# Nanobody edits against a bacterial UPF0033 domain-containing protein

Target, a bacterial UPF0033 domain-containing protein: MNEETKSGEVVDARGMYCPGPLMELIKTIQLKPVGTVLSVLSTDEGSVKDIPAWIQKVGQVHVGTEKKDGYWDVTVKKVK

Starting nanobody, numbered sequentially: QVQLQESGGGLVQAGGSLRLSCAASGNISNAYLIGWYRQAPGKEREFVAGIIFEDYPIYADSVKGRFTISRDNAKNTVYLQMNSLKPEDTAVYYCAVILSSRSRRGYYLDYWGQGTQVTVSS

This is the structural model for those sequences.
């Protein structure tokens, strides 16, 4: 148990369609220092697959994906 | 500034193929996304395919396996190869670019072309 889930930043992209949630993540993570943990909130079902795929492609860490009530929370850690 | 000009649209029978081109003027080497949207009569504009950064293609589920996006950096041009076309693909196709913004503008800075009509008859 650590500070990641409590002190992580939130990218609220609920209501956006593909590729909106991924683009919000890309914009945000570029501005953050290494070590930042981000949670992307999305109501777009495609994001559940596209965001982790992009995270893996660019060498960041997909911490996990959690289905909440009515949306997904995809968590990424910037490692480079 | 960036200007975008689409070409390659036309009338084609179902099952056929078309290749759309988008010629860009200006620097798009730092684009967060360059790709294609489409709008059919009575519907909202929807994402079709794009290249995120330099080399990550992403597709809408409705076109996966049938459409392929590619780019030729030397010609500053993006292509959409559309195979196995269906009447449901009938729409005006728009090229779009989202450039990176380092500050207050954000990534919503979009350039759009005028569109090219694709019509797929049965």
């Amino acid at each position: 148990m650590n500070e990641e889930t409590k002190s992580g930043e939130v990218v609220d992209a609920r209501g956006m369609y593909c590729p909106g949630p991924l683009m919000e993540l890309i914009k945000t993570i570029q501005l953050k220092p290494v070590g930042t943990v981000l949670s992307v909130l999305s109501t777009d079902e495609g994001s559940v697959k596209d965001i982790p795929a992009w995270i893996q492609k660019v060498g960041q860490v997909h911490v996990g994906t959690e289905k909440k009530d009515g949306y997904w929370d995809v968590t990424v850690k910037k490692v480079k | 500034q960036v200007q975008l000009q689409e070409s390659g649209g036309g009338l084609v029978q179902a099952g056929g193929s078309l290749r759309l081109s988008c010629a860009a003027s200006g620097n798009i080497s730092n684009a967060y996304l360059i790709g294609w949207y489409r709008q059919a009569p009575g519907k909202e504009r929807e994402f079709v395919a794009g290249i995120i950064f330099e080399d990550y293609p992403i597709y809408a589920d409705s076109v996966k396996g049938r459409f392929t996006i590619s780019r030729d950096n030397a010609k500053n041009t993006v292509y959409l190869q559309m195979n196995s076309l269906k009447p449901e693909d009938t729409a005006v196709y728009y090229c779009a670019v989202i450039l990176s913004s380092r500050s207050r503008r954000g990534y919503y800075l979009d350039y759009w072309g005028q569109g090219t009509q694709v019509t797929v008859s049965s």

All structures and binding effects described here were predicted by computation, not measured in a laboratory.

## Candidate 1

Y32K changed a CDR1 tyrosine lying against target M23 and K27, and Y56T a CDR2 tyrosine against target W54 and K57. The pair was predicted to diminish binding relative to the starting design, the first parent. No reliable pose emerged, but lost aromatic surface or repulsion from target K27 may have contributed.

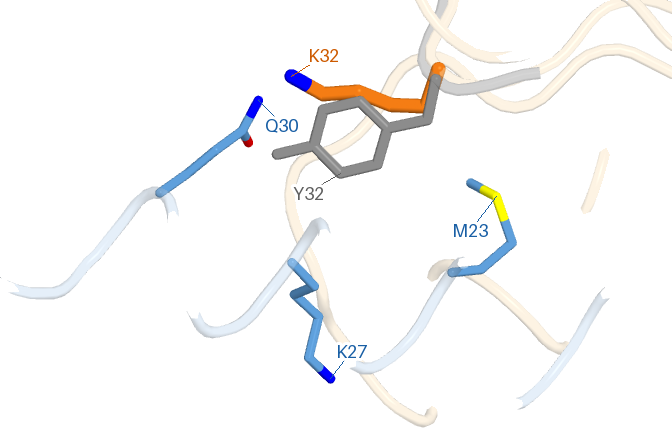
Y32K overlaid on the parent's pose near target M23, K27 and Q30, with the old side chain gray, the new one orange and target residues blue. Throughout, dashed lines are the polar contacts of just the one model drawn; the discussion ignores those that don't recur across predictions.

## Candidate 2

I58A shortened a CDR2 residue touching target D50, while G106Q replaced a CDR3 glycine without consistent contacts. Together they were predicted to diminish binding. The pose was uncertain, though alanine may have been too small to reach the target.

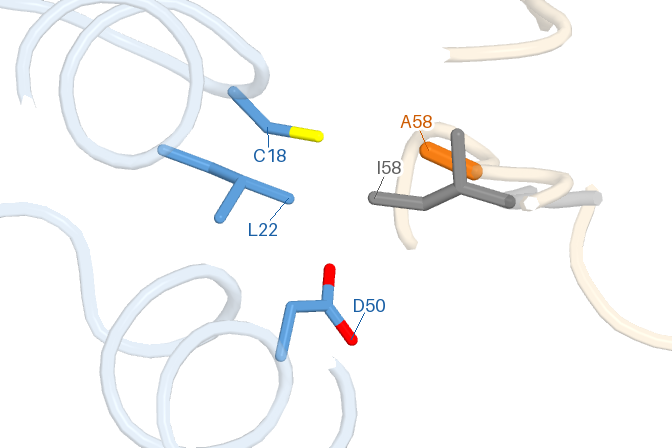
I58A near target C18, L22 and D50.

## Candidate 3

Y32F removed the hydroxyl from the ring against target M23 and K27, and I58V trimmed the residue beside target D50. This candidate was predicted to boost binding and became the parent. F32 additionally reached target I26, suggesting that a nonpolar side chain suited this helical patch. V58 only grazed target P19, L22 and D50, and binder Y107 lost its hold on target E24.

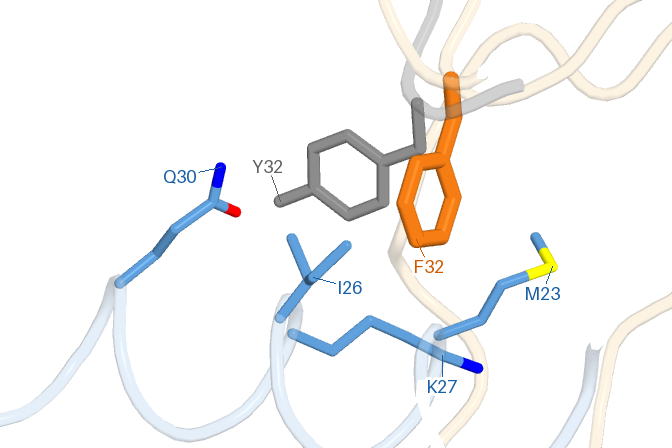
Y32F near target M23, I26, K27 and Q30.

## Candidate 4

Y56L replaced the ring contacting target L22, W54 and K57, and R105G removed a CDR3 side chain brushing target M16 and E24. The edits were predicted to diminish binding sharply. Without a dependable pose, the cause was unclear, although glycine may have loosened the loop.

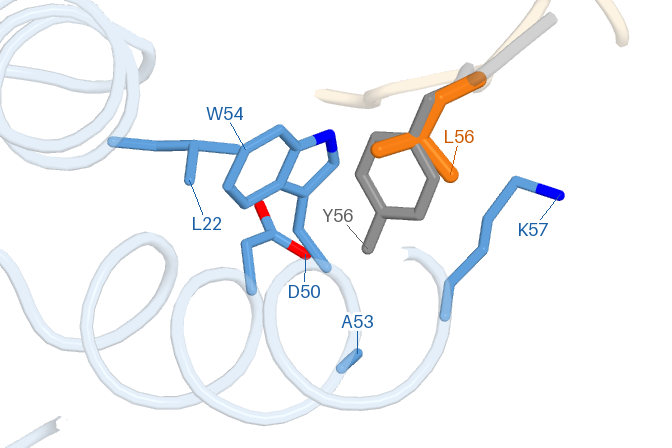
Y56L overlaid on the parent's pose near target L22, D50, A53, W54 and K57.

## Candidate 5

F32Y restored the hydroxyl to the ring against target M23, I26 and K27, while Y59R changed a CDR2 residue grazing target C18. Binding was predicted to diminish. Y32 retained only target M23, and binder I52 lost target L22 and I26. Since R59 still grazed target C18, poorer hydrophobic packing was a plausible cause.

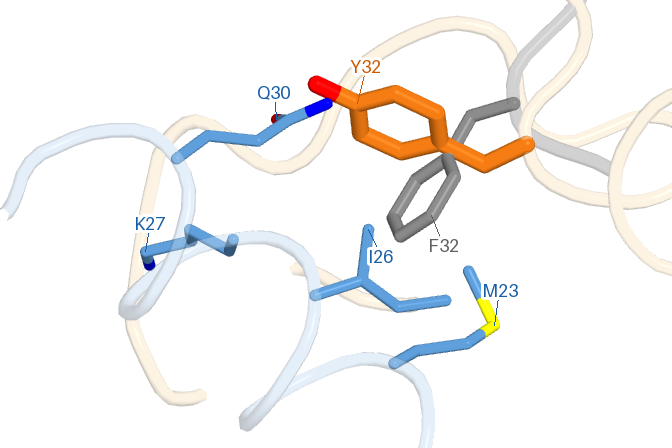
F32Y near target M23, I26, K27 and Q30.

## Candidate 6

In CDR2, I52H replaced the isoleucine against target L22 and I26, and D55E lengthened the aspartate forming a salt bridge with target K57. The combination was predicted to diminish binding greatly and yielded no trustworthy pose. Polar histidine may have fitted poorly among these aliphatic side chains.

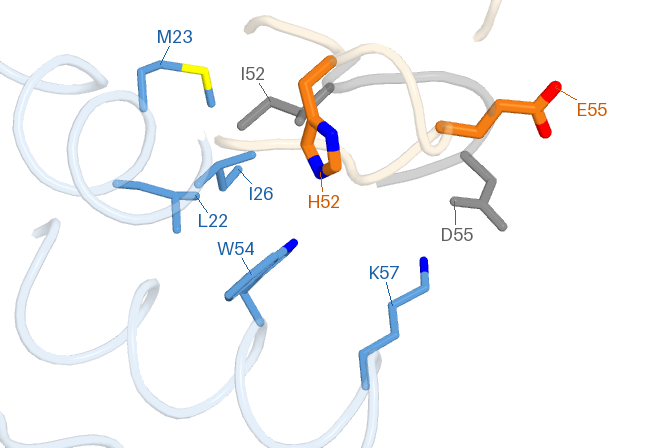
I52H and D55E near target L22, M23, I26, W54 and K57.

## Candidate 7

F53R replaced a CDR2 ring touching target I26. In CDR3, S100L changed a serine without lasting contacts, and G106L a glycine whose backbone hydrogen-bonded to target E24 and K27. The set was predicted to boost binding substantially and became the parent.

R53 hydrogen-bonded to target Q30, both leucines met target K27, and L106 also reached target L31. A salt bridge formed between binder K64 and target D50, while that between binder D55 and target K57 disappeared. The leucines probably helped by covering nonpolar surface, including the lysine's hydrocarbon stem, but no edit was isolated.

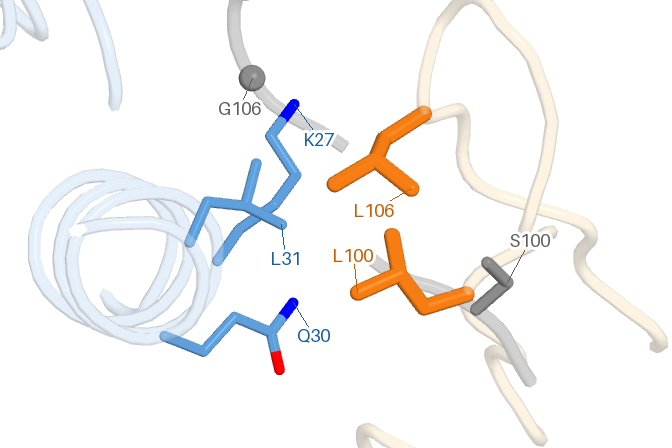
G106L and S100L near target K27, Q30 and L31, with the old binder overlaid on the new pose.

## Candidate 8

R53I removed the hydrogen-bond donor to target Q30. Y108M replaced a CDR3 tyrosine that lay against target M23 and K27 and hydrogen-bonded to target E24. These edits were predicted to diminish binding. I53 merely brushed target I26 and Q30, and M108 made no sustained contact, so losing the tyrosine's broad footprint was a likely factor.

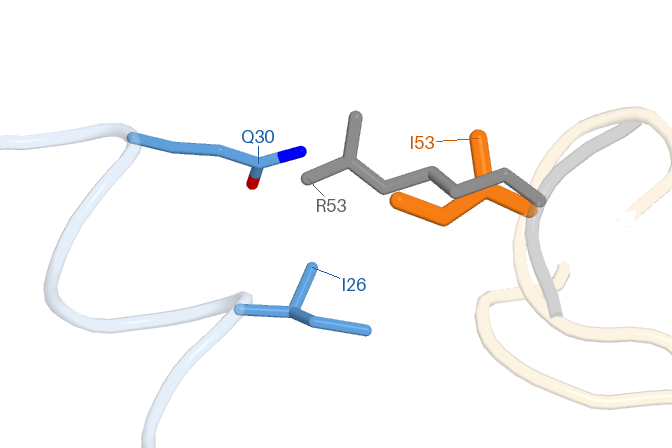
R53I near target I26 and Q30.

## Candidate 9

Y59H altered the residue grazing target C18, and L100K the leucine against target K27. Here binding was predicted to diminish markedly. H59 kept its faint contact, but K100 failed to engage and binder L106 also lost target K27. Repulsion between the lysines may have displaced the loop.

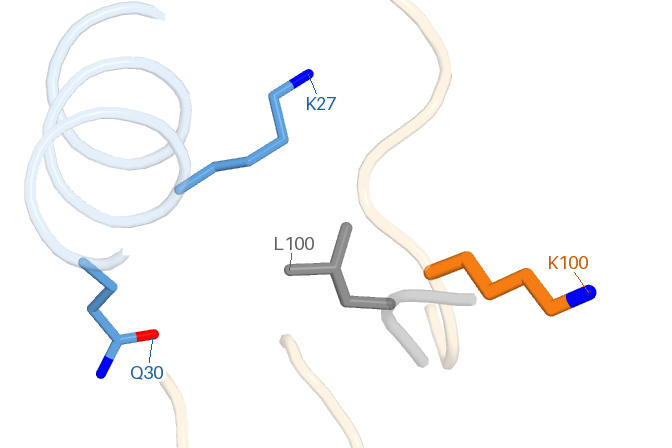
L100K near target K27 and Q30.

## Candidate 10

L100D changed the leucine against target K27, and Y108V the tyrosine spanning target M23, E24 and K27. The pair was predicted to diminish binding. Neither new residue held a contact. Aspartate gained no salt bridge, suggesting that position 100 needed nonpolar bulk more than a complementary charge.

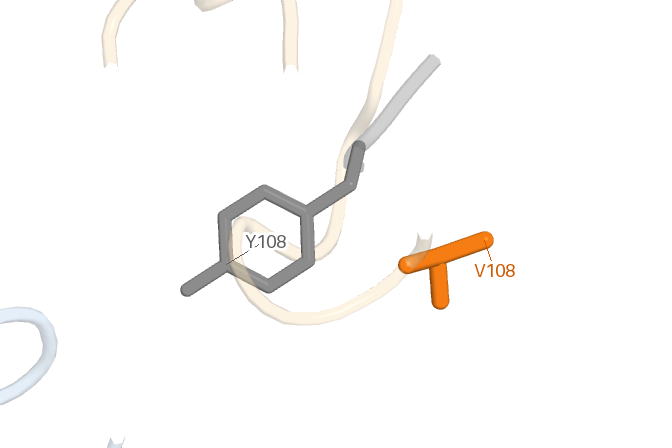
Y108V, with the old binder overlaid on the new pose and no target residue near enough to draw.

## Candidate 11

F32H changed the ring against target M23, I26 and K27, and Y108P removed the tyrosine at target M23, E24 and K27. This candidate was predicted to diminish binding. H32 kept target M23 and I26 and hydrogen-bonded to the former's backbone. However, P108 was disengaged, and binder H32 and L106 both lacked contact with target K27, losses that apparently outweighed the gains.

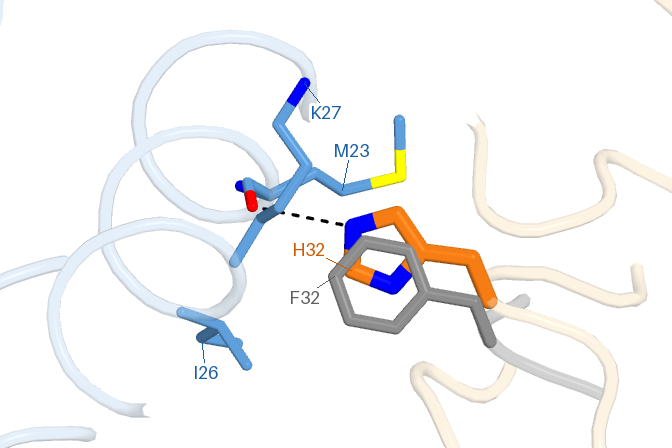
F32H near target M23, I26 and K27.

## Candidate 12

R53W replaced the arginine bonded to target Q30, and R102F a CDR3 arginine skimming target L31. Binding was predicted to remain about the same, and the parent was retained. W53 rested on target I26, while F102 found no stable partner. New packing may have offset the lost hydrogen bond.

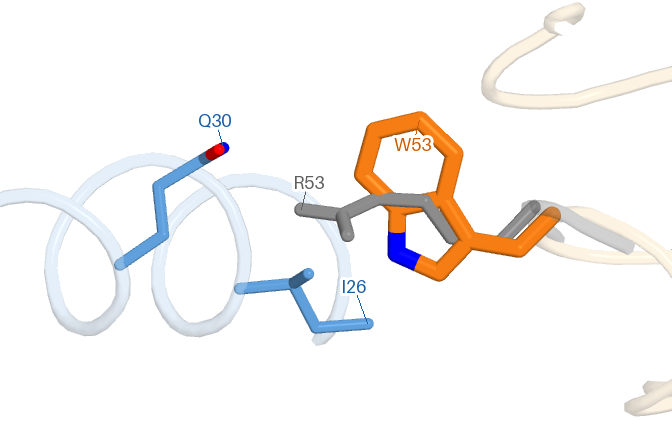
R53W near target I26 and Q30.

## Candidate 13

F32V shrank the residue against target M23, I26 and K27, and Y59F removed a hydroxyl near target C18. The edits were predicted to boost binding, making this the new parent. V32 kept target M23 and I26, and F59 still grazed target C18. Binder I52 exchanged target I26 for W54, which binder R53 also reached. The salt bridge from binder D55 to target K57 returned, while that from binder K64 to target D50 was lost. The smaller valine may have let CDR2 settle differently.

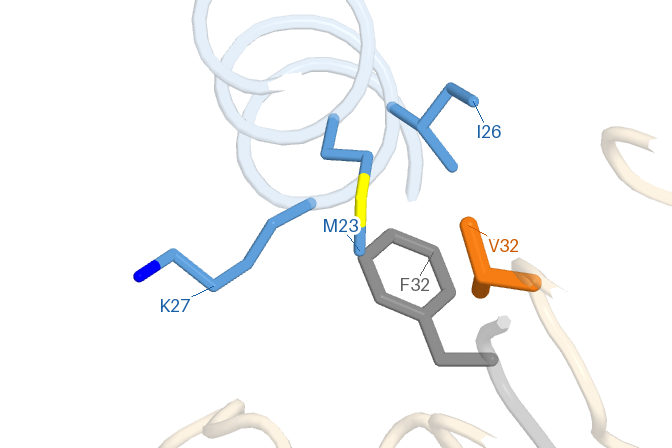
F32V near target M23, I26 and K27.

## Candidate 14

L33F enlarged a CDR1 residue against target M23, and D55G removed the salt bridge to target K57. Y108E replaced the ring that now covered target M23 and K27 and hydrogen-bonded to the former's backbone. The set was predicted to diminish binding severely. F33 added target P19 and E108 paired with target K27, but G55 scarcely reached target K57. The new charge pair seemingly could not make up for the missing ring and aspartate.

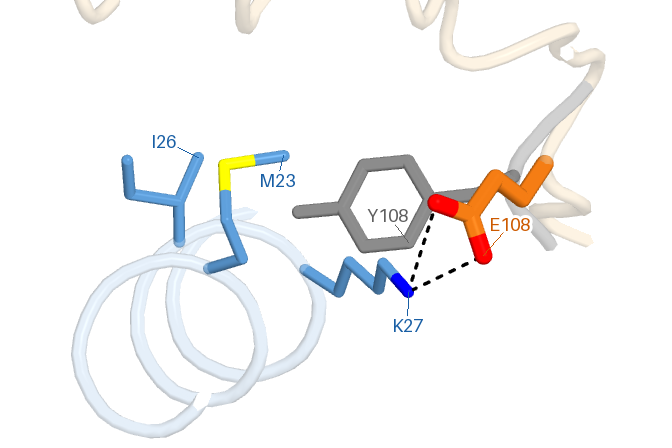
Y108E near target M23, I26 and K27.

## Candidate 15

V58G removed the side chain against target D50, Y107V shortened a residue grazing target K27, and Y108D replaced the ring at target M23 and K27. Again, binding was predicted to diminish greatly. D108 formed a salt bridge with target K27, but G58 and V107 were disengaged, and binder I52 and R53 lost side-chain packing against target W54. Reduced packing across both loops was the probable cause.

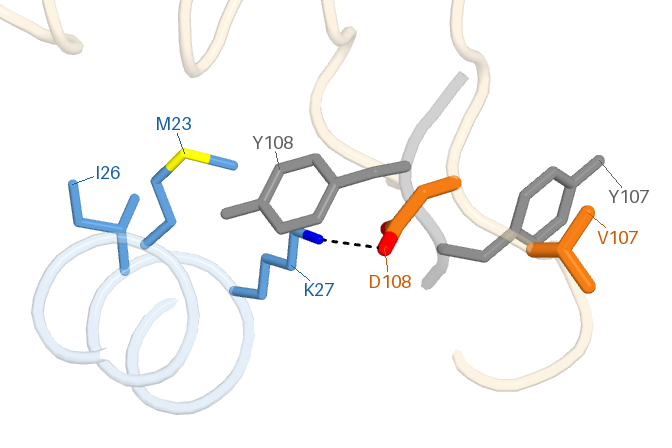
Y108D and Y107V near target M23, I26 and K27.

## Candidate 16

Y56L replaced the tyrosine that hydrogen-bonded to target D50 and lay along target A53, W54 and K57. R102Y changed a residue with no persistent contact. Predicted binding was essentially unchanged, so the parent stood. L56 kept target A53, W54 and K57, while Y102 remained unengaged. Leucine thus appeared tolerable, pointing to R105G or the different parent as the explanation for candidate 4.

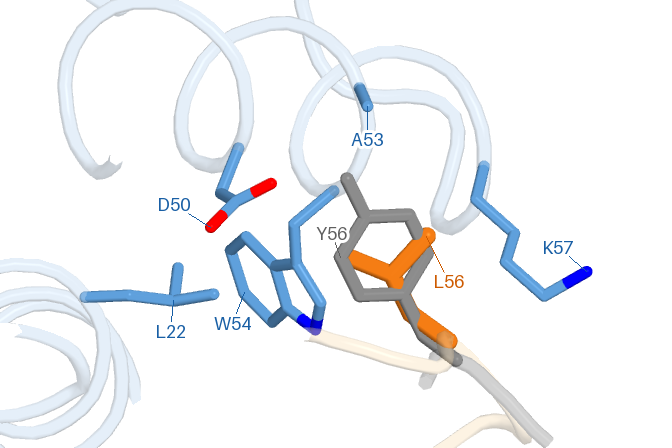
Y56L near target L22, D50, A53, W54 and K57.

## Final design and target preferences

Candidate 13 was the best overall, carrying Y32V, F53R, I58V, Y59F, S100L and G106L. Its interface was confidently modelled, and it was predicted to bind far better than the starting design.

Final sequence: QVQLQESGGGLVQAGGSLRLSCAASGNISNAVLIGWYRQAPGKEREFVAGIIREDYPVFADSVKGRFTISRDNAKNTVYLQMNSLKPEDTAVYYCAVILLSRSRRLYYLDYWGQGTQVTVSS

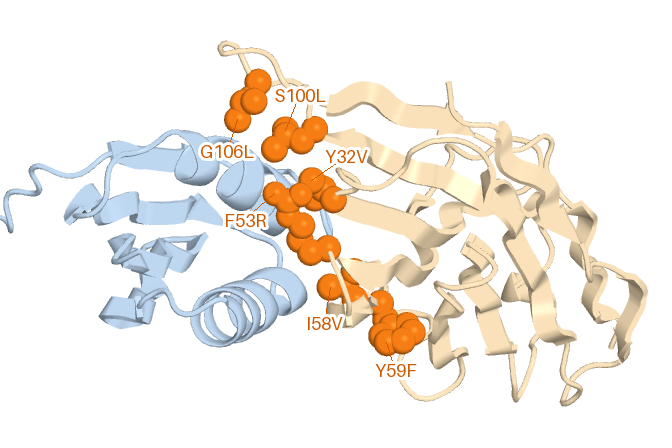
The final complex, with the target pale blue, the binder pale orange and side chains differing from the start as orange spheres.

The predictions favored nonpolar cover for the target helix bearing M23, I26, K27 and L31: valine or phenylalanine at binder position 32, leucines at 100 and 106, and tyrosine at 108. Binder L33 and I98 also met target M23, and framework F47 covered target C18 and P19.

In CDR2, they favored isoleucine at 52 against target L22 and W54, arginine or tryptophan at 53, and aspartate at 55 opposite target K57. Position 56 accepted tyrosine or, in the last parent, leucine, and valine sufficed at 58.

Because edits always came in groups, these preferences remained inferences. The predictions argued against polar residues at binder positions 32 and 52, either charge at 100, and alanine or glycine at 58. Every candidate that replaced binder Y108 was predicted to bind less well, even when it gained a salt bridge to target K27.